A largely hydrophobic surface poses a problem of fit: a binder must cover greasy side chains closely while finding partners for the polar groups among them. This site belongs to a MarR family winged helix-turn-helix transcriptional regulator from Clostridium sp., and the design is a 91-residue helical minibinder.

Target sequence: MDNTLIDISENLFSLIIRIHRTTFSQDELVKCMPLPPSHVKVIFYLVHHGQEATVSKIAESLRISKPNMTPIIDNLISEGLVERLQDPKDRRKILIKLTT

Starting binder: GPAYVFAKLAKKALEETGSSFAISLYALTAVAVDKKSAEEAKKAFEKFDDPDVKELVKAIDEIIKNPEALKFWAENIDEHFERFMKALENQ

Co-folded model of the target and the binder:
């Protein structure tokens, strides 16, 4: 039974790889997304840091000013990709979380 | 989570470009989101007259019909994504 699930998954994966034949780095992947690179970098940051973070931590890590973060976050929210949440332990903290 | 976000991005990329990259990423991630998302990806791929895409549609259909396989794919999506990225770098 477990071998059957592995076989089904490996068949799907092999077909996925066969369809795509271009060599990519993460920087190349970012350029292929239908968003500006700064927006994609916010998404990658959240993926690698527990899927949620404060705007301050994202801004610091990506070296983007807080004023420049606002339109990026607003755009990602409008696309349904992230949500703005108030930290239940500290109402002054706003968390940005990947949409579930 | 990450599968949902990348599936949404891949869907938009497919609608805008129709590229093999968009097909690959959409298939990888949408199947991990839920059955409905996997069915939407399958339907979007049915428009392509490429033999490899037709085989992909069949593989997605088989996994959709097997709830254990669908769950197994979703549980291992982080590993599949890492393998996908490595395969792209080596090709």
């Amino acid at each position: 039974m477990d071998n059957t699930l592995i076989d089904i998954s490996e068949n799907l994966f092999s077909l996925i790889i066969r369809i795509h034949r271009t060599t990519f780095s993460q920087d190349e992947l970012v350029k292929c997304m239908p968003l500006p690179p700064s927006h994609v970098k916010v998404i990658f940051y959240l993926v690698h840091h527990g899927q949620e973070a404060t705007v301050s931590k994202i801004a610091e890590s990506l070296r983007i000013s807080k004023p420049n973060m606002t339109p990026i976050i607003d755009n990602l929210i409008s696309e349904g990709l992230v949500e703005r949440l108030q930290d239940p332990k500290d109402r002054r903290k706003i968390l940005i979380k990947l949409t579930t | 989570g990450p599968a949902y976000v990348f599936a949404k991005l891949a869907k938009k990329a497919l609608e805008e470009t129709g590229s093999s990259f968009a097909i690959s990423l959409y298939a990888l991630t949408a199947v991990a989101v839920d059955k409905k998302s996997a069915e939407e990806a399958k339907k979007a791929f049915e428009k392509f007259d490429d033999p490899d895409v037709k085989e992909l549609v069949k593989a997605i259909d088989e996994i959709i019909k097997n709830p254990e396989a669908l769950k197994f794919w979703a549980e291992n999506i982080d590993e599949h994504f890492e393998r996908f990225m490595k395969a792209l770098e080596n090709q």

Every structure here is modelled, and each verdict comes from computed interface quality, with no affinity measured. Each mutant is built on the baseline, the best design so far, and compared with it. Swaps are always in the binder.

## Mutant 1

F81Y and L88I both fall in helix 5. Phe81 has no steady target contact, while Leu88 packs on the target's His20 and forms a backbone hydrogen bond with its Phe24.

The modelled interface improves, and both swaps enter the baseline. Ile88 keeps the same partners, Tyr81 makes no steady contact, and binder Phe21 loses its backbone hydrogen bond to target His20. These contacts do not explain the gain.

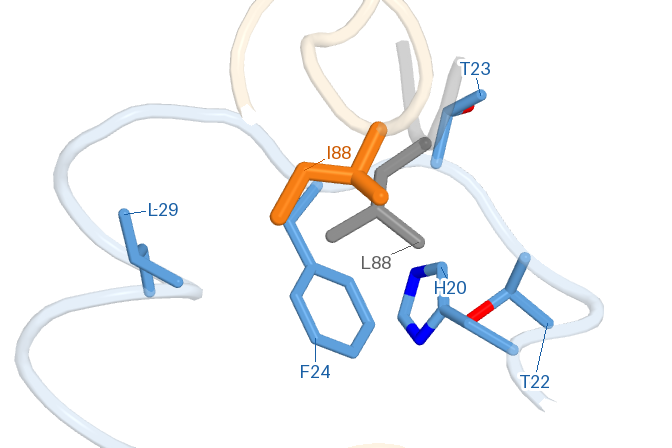
L88I beside target His20, Phe24 and Leu29, with the old side chain gray, the new one orange and target residues blue. In every panel, a dashed line is a polar contact in that particular model; a bond that most other predictions lack is treated as absent in the text.

## Mutant 2

F6Y adds a hydroxyl to a helix 1 ring lying against the target's Met33, Ile43, Phe44 and Val47. F72A removes a helix 5 ring that covers target Leu5, Ile6 and Ser9.

This mutant ranks worse. Tyr6 retains only Phe44 and Val47, and Ala72 has no steady partner. Uncovering the target's N-terminal helix is a plausible cost, though the swaps are not tested separately.

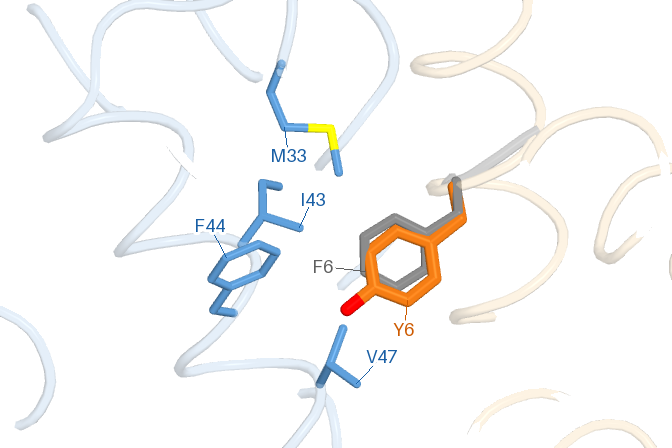
F6Y with target Met33, Ile43, Phe44 and Val47.

## Mutant 3

F6M puts a flexible chain in the same hydrophobic patch. D50A removes a loop carboxylate paired with target Arg21, and A87T enlarges a residue that only grazes target Ile17 and Thr23.

The result is a predicted loss. Met6 touches Phe44 and Val47, and Thr87 reaches Ile17. Ala50 cannot form the salt bridge, which may contribute, although binder Glu55 gains one with target Arg18.

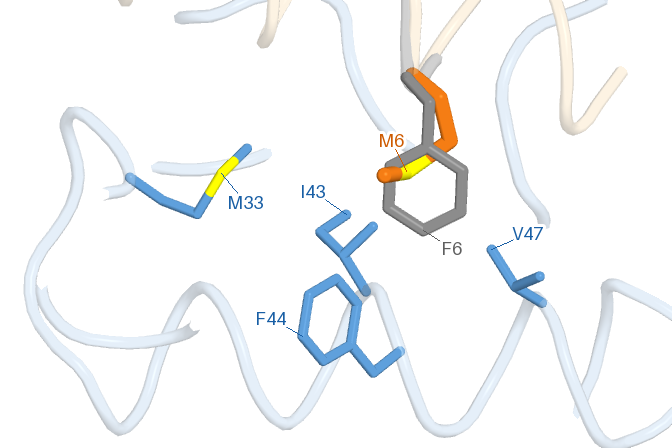
F6M among target Met33, Ile43, Phe44 and Val47.

## Mutant 4

H80Y and E89A alter polar residues in helix 5. His80 hydrogen-bonds to target Ser9 and packs on Phe13, while Glu89 hydrogen-bonds to target Gln26.

The modelled interface deteriorates. Tyr80 stays on Phe13, Ala89 merely brushes target Phe24, and neither keeps its hydrogen bond. Binder Ser24 also stops bonding to the target backbone at Ile16 and His20, so lost polar pairing is a likely cause.

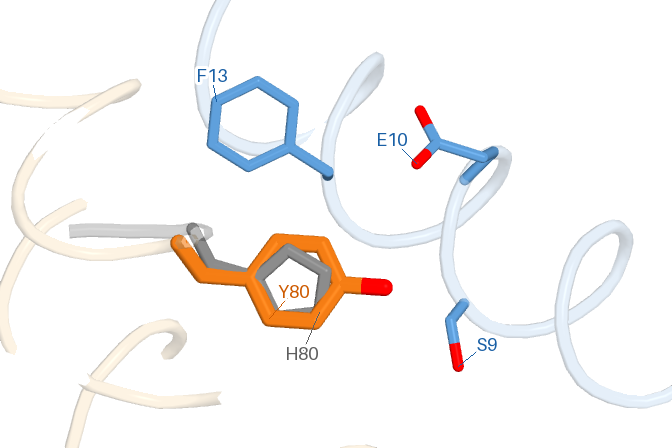
H80Y near target Ser9, Glu10 and Phe13.

## Mutant 5

E68D shortens an acidic side chain resting on target Leu5. I88L restores the original leucine where Ile88 meets target His20 and the Phe24 backbone.

The pair is predicted to bind worse. Both positions keep their partners, and Leu88 adds target Leu29, but binder Ser24 again loses its hydrogen bonds to the target backbone. Side-chain shape at 88 may matter, though the local contacts show no clear defect.

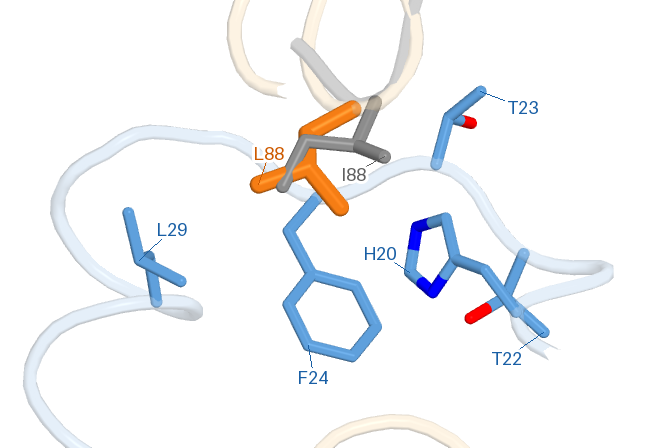
I88L with target His20, Thr23, Phe24 and Leu29.

## Mutant 6

L56I shifts the branch point of a helix 4 side chain touching target Ile19. R83E reverses the charge of a helix 5 residue that packs on target Phe13 and forms a salt bridge with Glu10.

The combination ranks worse. Ile56 adds target Leu15, and Glu83 stays on Phe13, but the salt bridge goes, as do binder Ser24's hydrogen bonds to the target. Placing an acid near Glu10 probably turns attraction into repulsion.

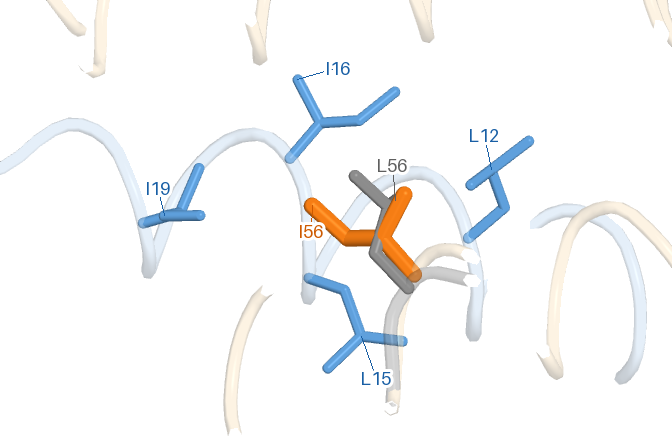
L56I alongside target Leu12, Leu15, Ile16 and Ile19.

## Mutant 7

F21R and S24A change helix 2. Phe21 sits among the target's His20, Phe24, Leu29, Cys32 and Met33, while Ser24 hydrogen-bonds to the target backbone at Ile16 and His20.

A large predicted loss follows. Arg21 in the binder only skims target Glu28, and Ala24 packs on Ile16 and His20 with no hydroxyl to offer. Binder Ile88 also loses its backbone bond to Phe24. A charged side chain probably suits this mostly nonpolar pocket poorly, though either swap could contribute.

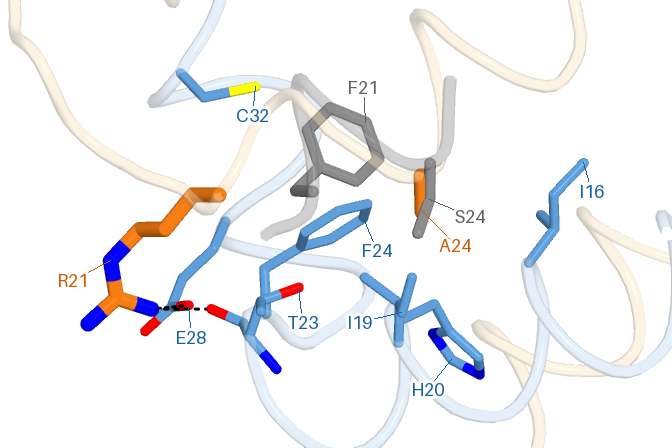
F21R and S24A with target Ile16, His20, Phe24, Glu28 and Cys32.

## Mutant 8

P2A replaces a proline at the start of helix 1 that touches target Gln51. It comes with E68D, shortening the side chain on target Leu5.

Here there is a predicted gain, and both swaps are carried forward. Ala2 packs on target Val47 and makes a backbone hydrogen bond to Gln51, while Asp68 stays on Leu5. Unlike proline, alanine has a backbone NH to donate, which may explain the benefit. E68D also appeared in a losing mutant, so its own effect remains unclear.

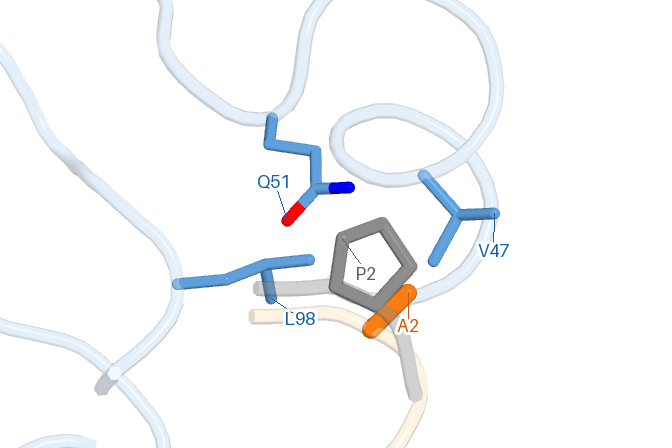
P2A beside target Val47, Gln51 and Leu98.

## Mutant 9

K12Q removes a helix 1 charge beside target Pro34. In helix 2, S20A removes a hydroxyl beside target Ile19, and L28E makes the residue on target Ile16 acidic.

This mutant ranks far worse, and its position on the target is too uncertain for contacts to be read. The cost of burying a carboxylate against Ile16 is one reasonable explanation.

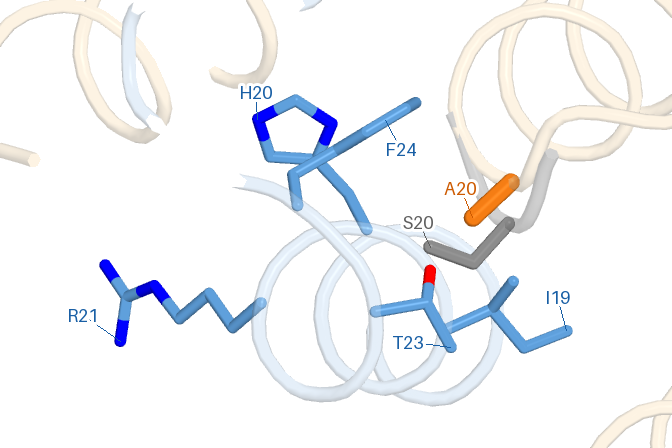
S20A near target Ile19, His20, Arg21 and Phe24.

## Mutant 10

V53L and A87Q enlarge marginal residues. Val53 in helix 4 scarcely reaches target Ile19, and Ala87 lies lightly against target Ile17 and Thr23.

The modelled interface deteriorates sharply. Leu53 now packs on Ile19 and Gln87 on Ile17, while binder Tyr81 gains a hydrogen bond to target His48. Binder Phe84 leaves Ile17, and Ser24 loses its bond to target His20. These mixed changes do not account for so large a loss.

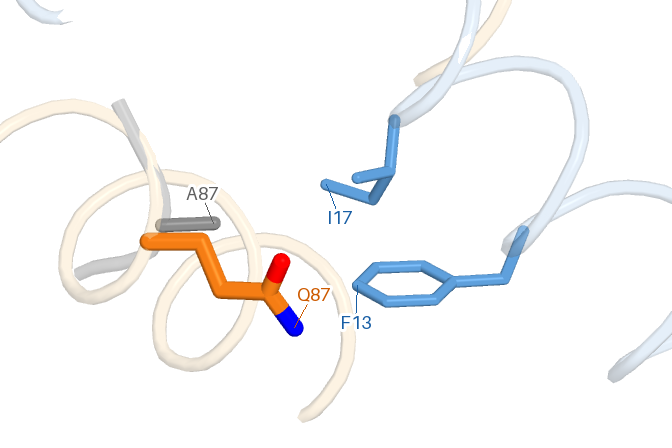
A87Q with target Phe13 and Ile17.

## Mutant 11

V53P and I60P put prolines into helix 4, at positions that graze target Ile19 and Leu12, respectively. R83S removes the arginine that meets target Glu10 and Phe13.

The design is predicted to bind far worse, with no reliable placement on the target. Proline interrupts helical hydrogen bonding, so a damaged helix 4 is plausible, and serine cannot replace the salt bridge.

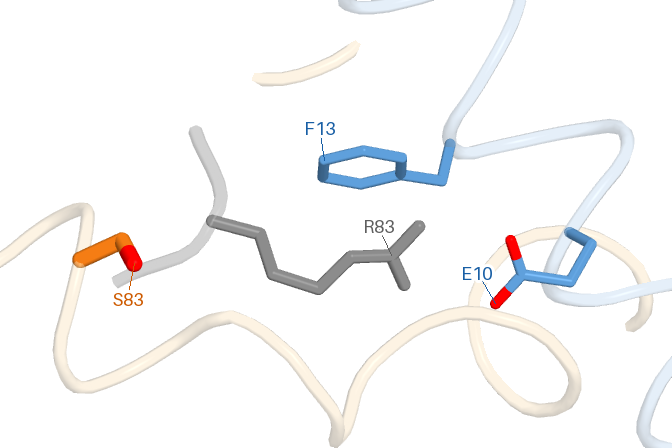
R83S near target Glu10 and Phe13, with the mutant overlaid on the earlier design's pose.

## Mutant 12

V53I enlarges the residue near target Ile19, and A69G removes a methyl group from against target Ile8. R83K keeps the positive charge facing target Glu10 and Phe13.

The predicted loss is large. Ile53 remains marginal, Gly69 only brushes target Leu5, and Lys83 touches Phe13 without forming the salt bridge. Arginine's reach may matter as well as its charge, and glycine may also loosen helix 5.

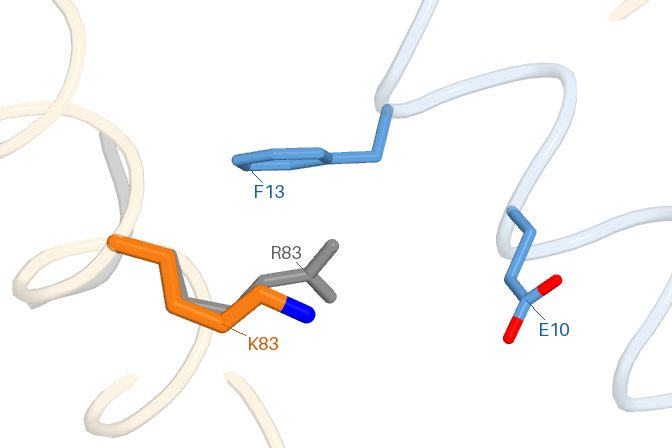
R83K beside target Glu10 and Phe13.

## Mutant 13

F6L and F21L replace aromatic rings with leucines. Phe6 contacts target Met33, Ile43, Phe44 and Val47, and Phe21 contacts target His20, Phe24, Leu29, Cys32 and Met33. A87Q again lengthens the residue near target Ile17 and Thr23.

The mutant ranks better and becomes the baseline. Leu6 keeps Phe44 and Val47, Leu21 keeps Phe24, Leu29 and Cys32, and Gln87 packs on Ile17. Binder Leu9 shifts from target Met33 to Ile43, and Tyr81 hydrogen-bonds to target His48. Smaller hydrophobic groups may let the helices settle better, though no swap earns individual credit. A87Q's presence here points suspicion at V53L in mutant 10.

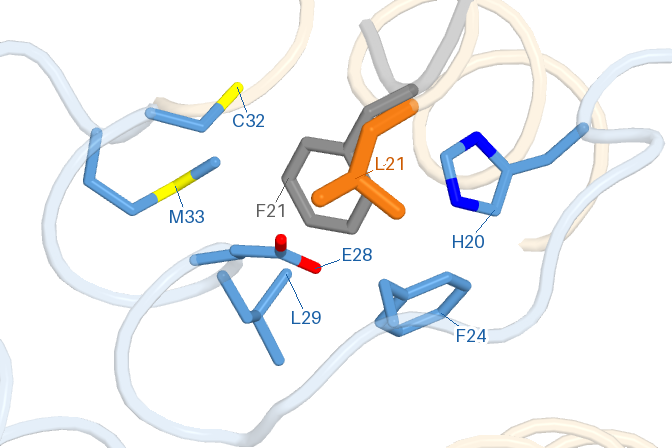
F21L among target His20, Phe24, Leu29, Cys32 and Met33.

## Mutant 14

L9S makes a helix 1 residue small and polar where it contacts target Pro34, Leu35, Ile43 and Leu81. A27N adds an amide against target Ile16, and E55Q neutralizes the residue on target Leu15.

The design ranks far worse, and no dependable pose emerges. Serine would leave a hydrophobic pocket underfilled, while asparagine would press polar atoms against Ile16. Either could be costly.

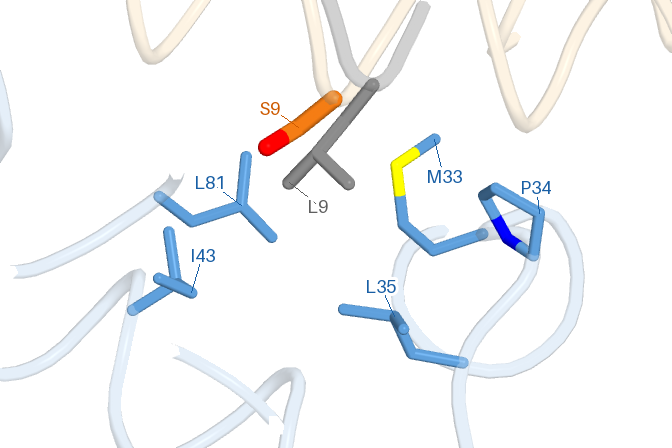
L9S with target Pro34, Leu35, Ile43 and Leu81, the mutant being superposed on the earlier design's pose.

## Mutant 15

F72L, Y81I and I88Y redistribute the rings of helix 5. Phe72 covers target Leu5, Ile6 and Ser9, Tyr81 meets target Val47 and His48, and Ile88 lies along target Phe24, Ser25 and Gln26.

The ranking is essentially unchanged, so the baseline stays. Leu72 touches target Met1 and Leu5, and Ile81 loses the His48 hydrogen bond. Tyr88 packs on target His20, Phe24 and Ser25 and forms a backbone bond with Gln26. These positions may tolerate varied bulky residues, or gains and losses may cancel.

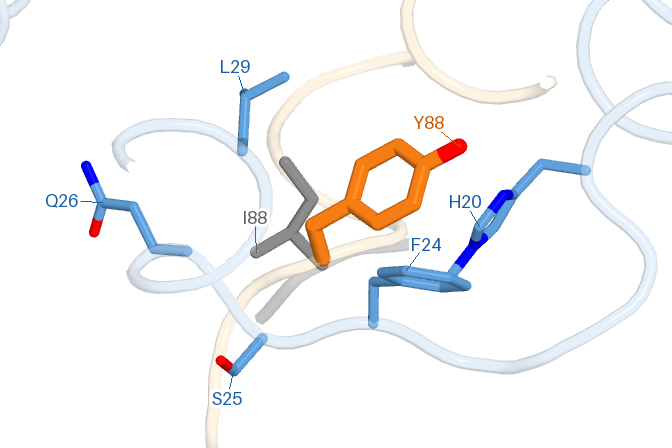
I88Y along target His20, Phe24, Ser25 and Gln26.

## Mutant 16

K8I replaces a lysine that packs on target Leu81 and hydrogen-bonds to the Glu79 backbone. L21V shortens the residue against target Phe24, Leu29 and Cys32, and H80F changes the ring on target Phe13.

This mutant is predicted to bind worse. Ile8 keeps Leu81 but loses the hydrogen bond, Val21 no longer reaches Leu29, and Phe80 stays on Phe13. Valine may be too short for a pocket that accepts leucine and phenylalanine.

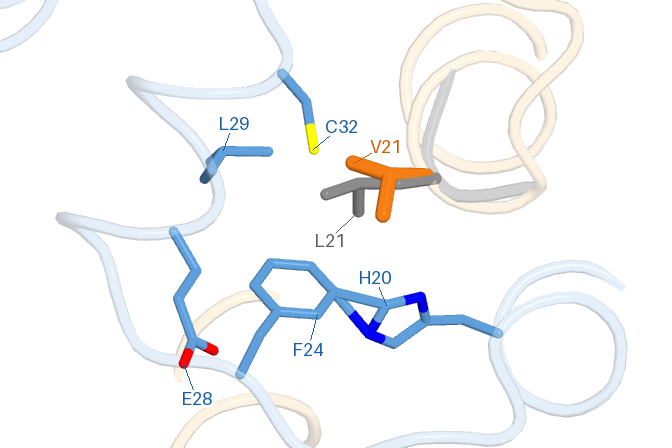
L21V with target Phe24, Leu29 and Cys32.

## Mutant 17

L9Q puts an amide among target Pro34, Leu35, Ile43 and Leu81. E62R reverses a helix 4 charge that lies just within reach of target Ile8 and Asn11.

The modelled interface deteriorates greatly, and the binder shifts. Gln9 retains only Pro34, while Arg62 packs on Ile8. Binder Gly1 and Ala2 lose their hydrogen bonds to target Thr99 and Gln51. Together with the serine mutant, this suggests that position 9 needs a nonpolar side chain.

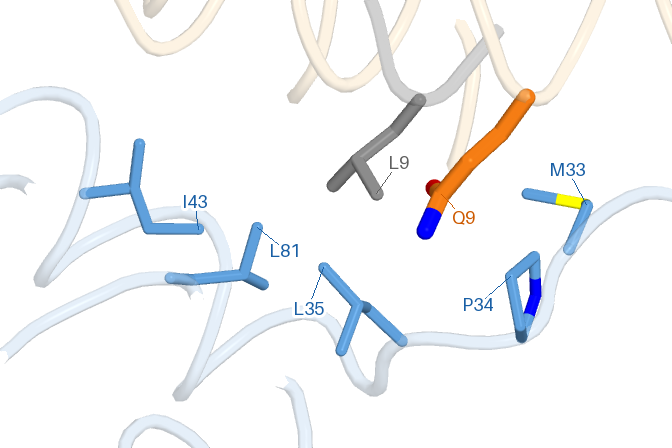
L9Q near target Pro34, Leu35, Ile43 and Leu81.

## Mutant 18

V5I enlarges a residue touching target Ile43, Leu81, Leu98 and Thr99. L6I reshapes its neighbor on target Phe44 and Val47, and L25F puts a ring against target Met33.

The outcome is a large predicted loss, with a shifted pose. Ile5 keeps only Leu81, Ile6 moves onto target Pro34, Leu35, Ile43 and Phe44, and Phe25 spreads across target Leu29, Cys32, Met33 and Pro34. The binder's N-terminal hydrogen bonds disappear. Altered bulk and branching probably displace helix 1, even though every swap stays hydrophobic.

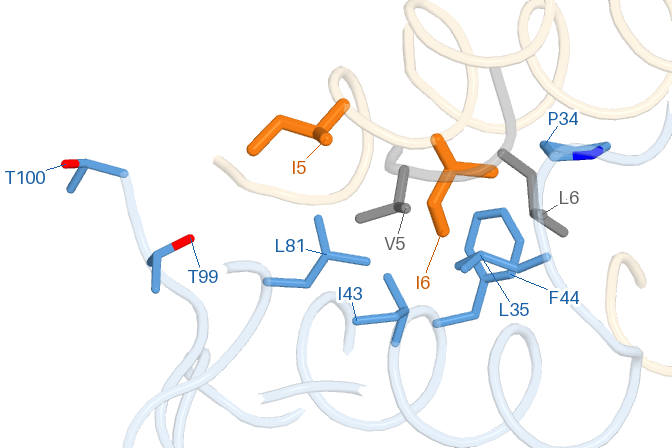
V5I and L6I with target Pro34, Leu35, Ile43, Phe44 and Leu81, the old binder being overlaid on the new pose.

## What the predictions favor

The best design is mutant 13, which carries P2A, F6L, F21L, E68D, F81Y, A87Q and L88I. It ranks far better than the start, and its interface is predicted with confidence.

Final binder: GAAYVLAKLAKKALEETGSSLAISLYALTAVAVDKKSAEEAKKAFEKFDDPDVKELVKAIDEIIKNPDALKFWAENIDEHYERFMKQIENQ

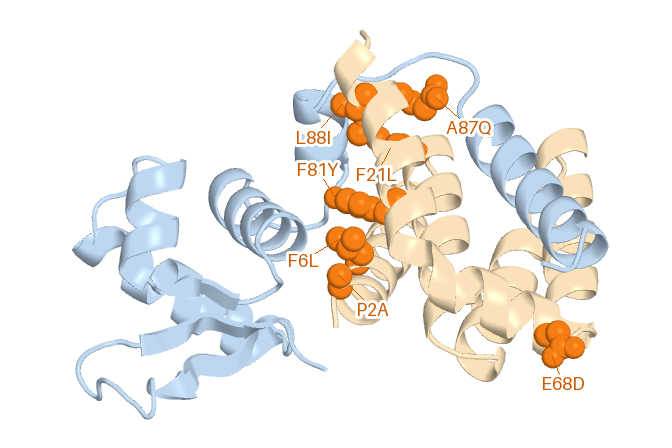
The final complex, with the target pale blue, the binder pale orange and side chains that differ from the start shown as orange spheres.

The predictions favor closely fitted aliphatic residues on helix 1: Val5, Leu6 and Leu9 cover the target surface around Leu35, Ile43, Phe44, Val47 and Leu81. Binder position 21 suits a hydrophobic chain long enough to reach target Leu29, and Ala27 and Leu28 provide nonpolar cover for target Ile16. Bulky binder residues at 72 and 88 cover the target's N-terminal helix and its Phe24 loop, with some latitude in shape.

The favored polar contacts join binder Ala2 to target Gln51, Lys8 to the target's Glu79 backbone, Ser24 to its Ile16 backbone, and Arg83 to its Glu10.

Because the swaps came in groups, these preferences are inferences. They argue against polar replacements at binder positions 9, 21, 27 and 28, proline or glycine within helices 4 and 5, replacing Val53 or Arg83, and added bulk that displaces helix 1.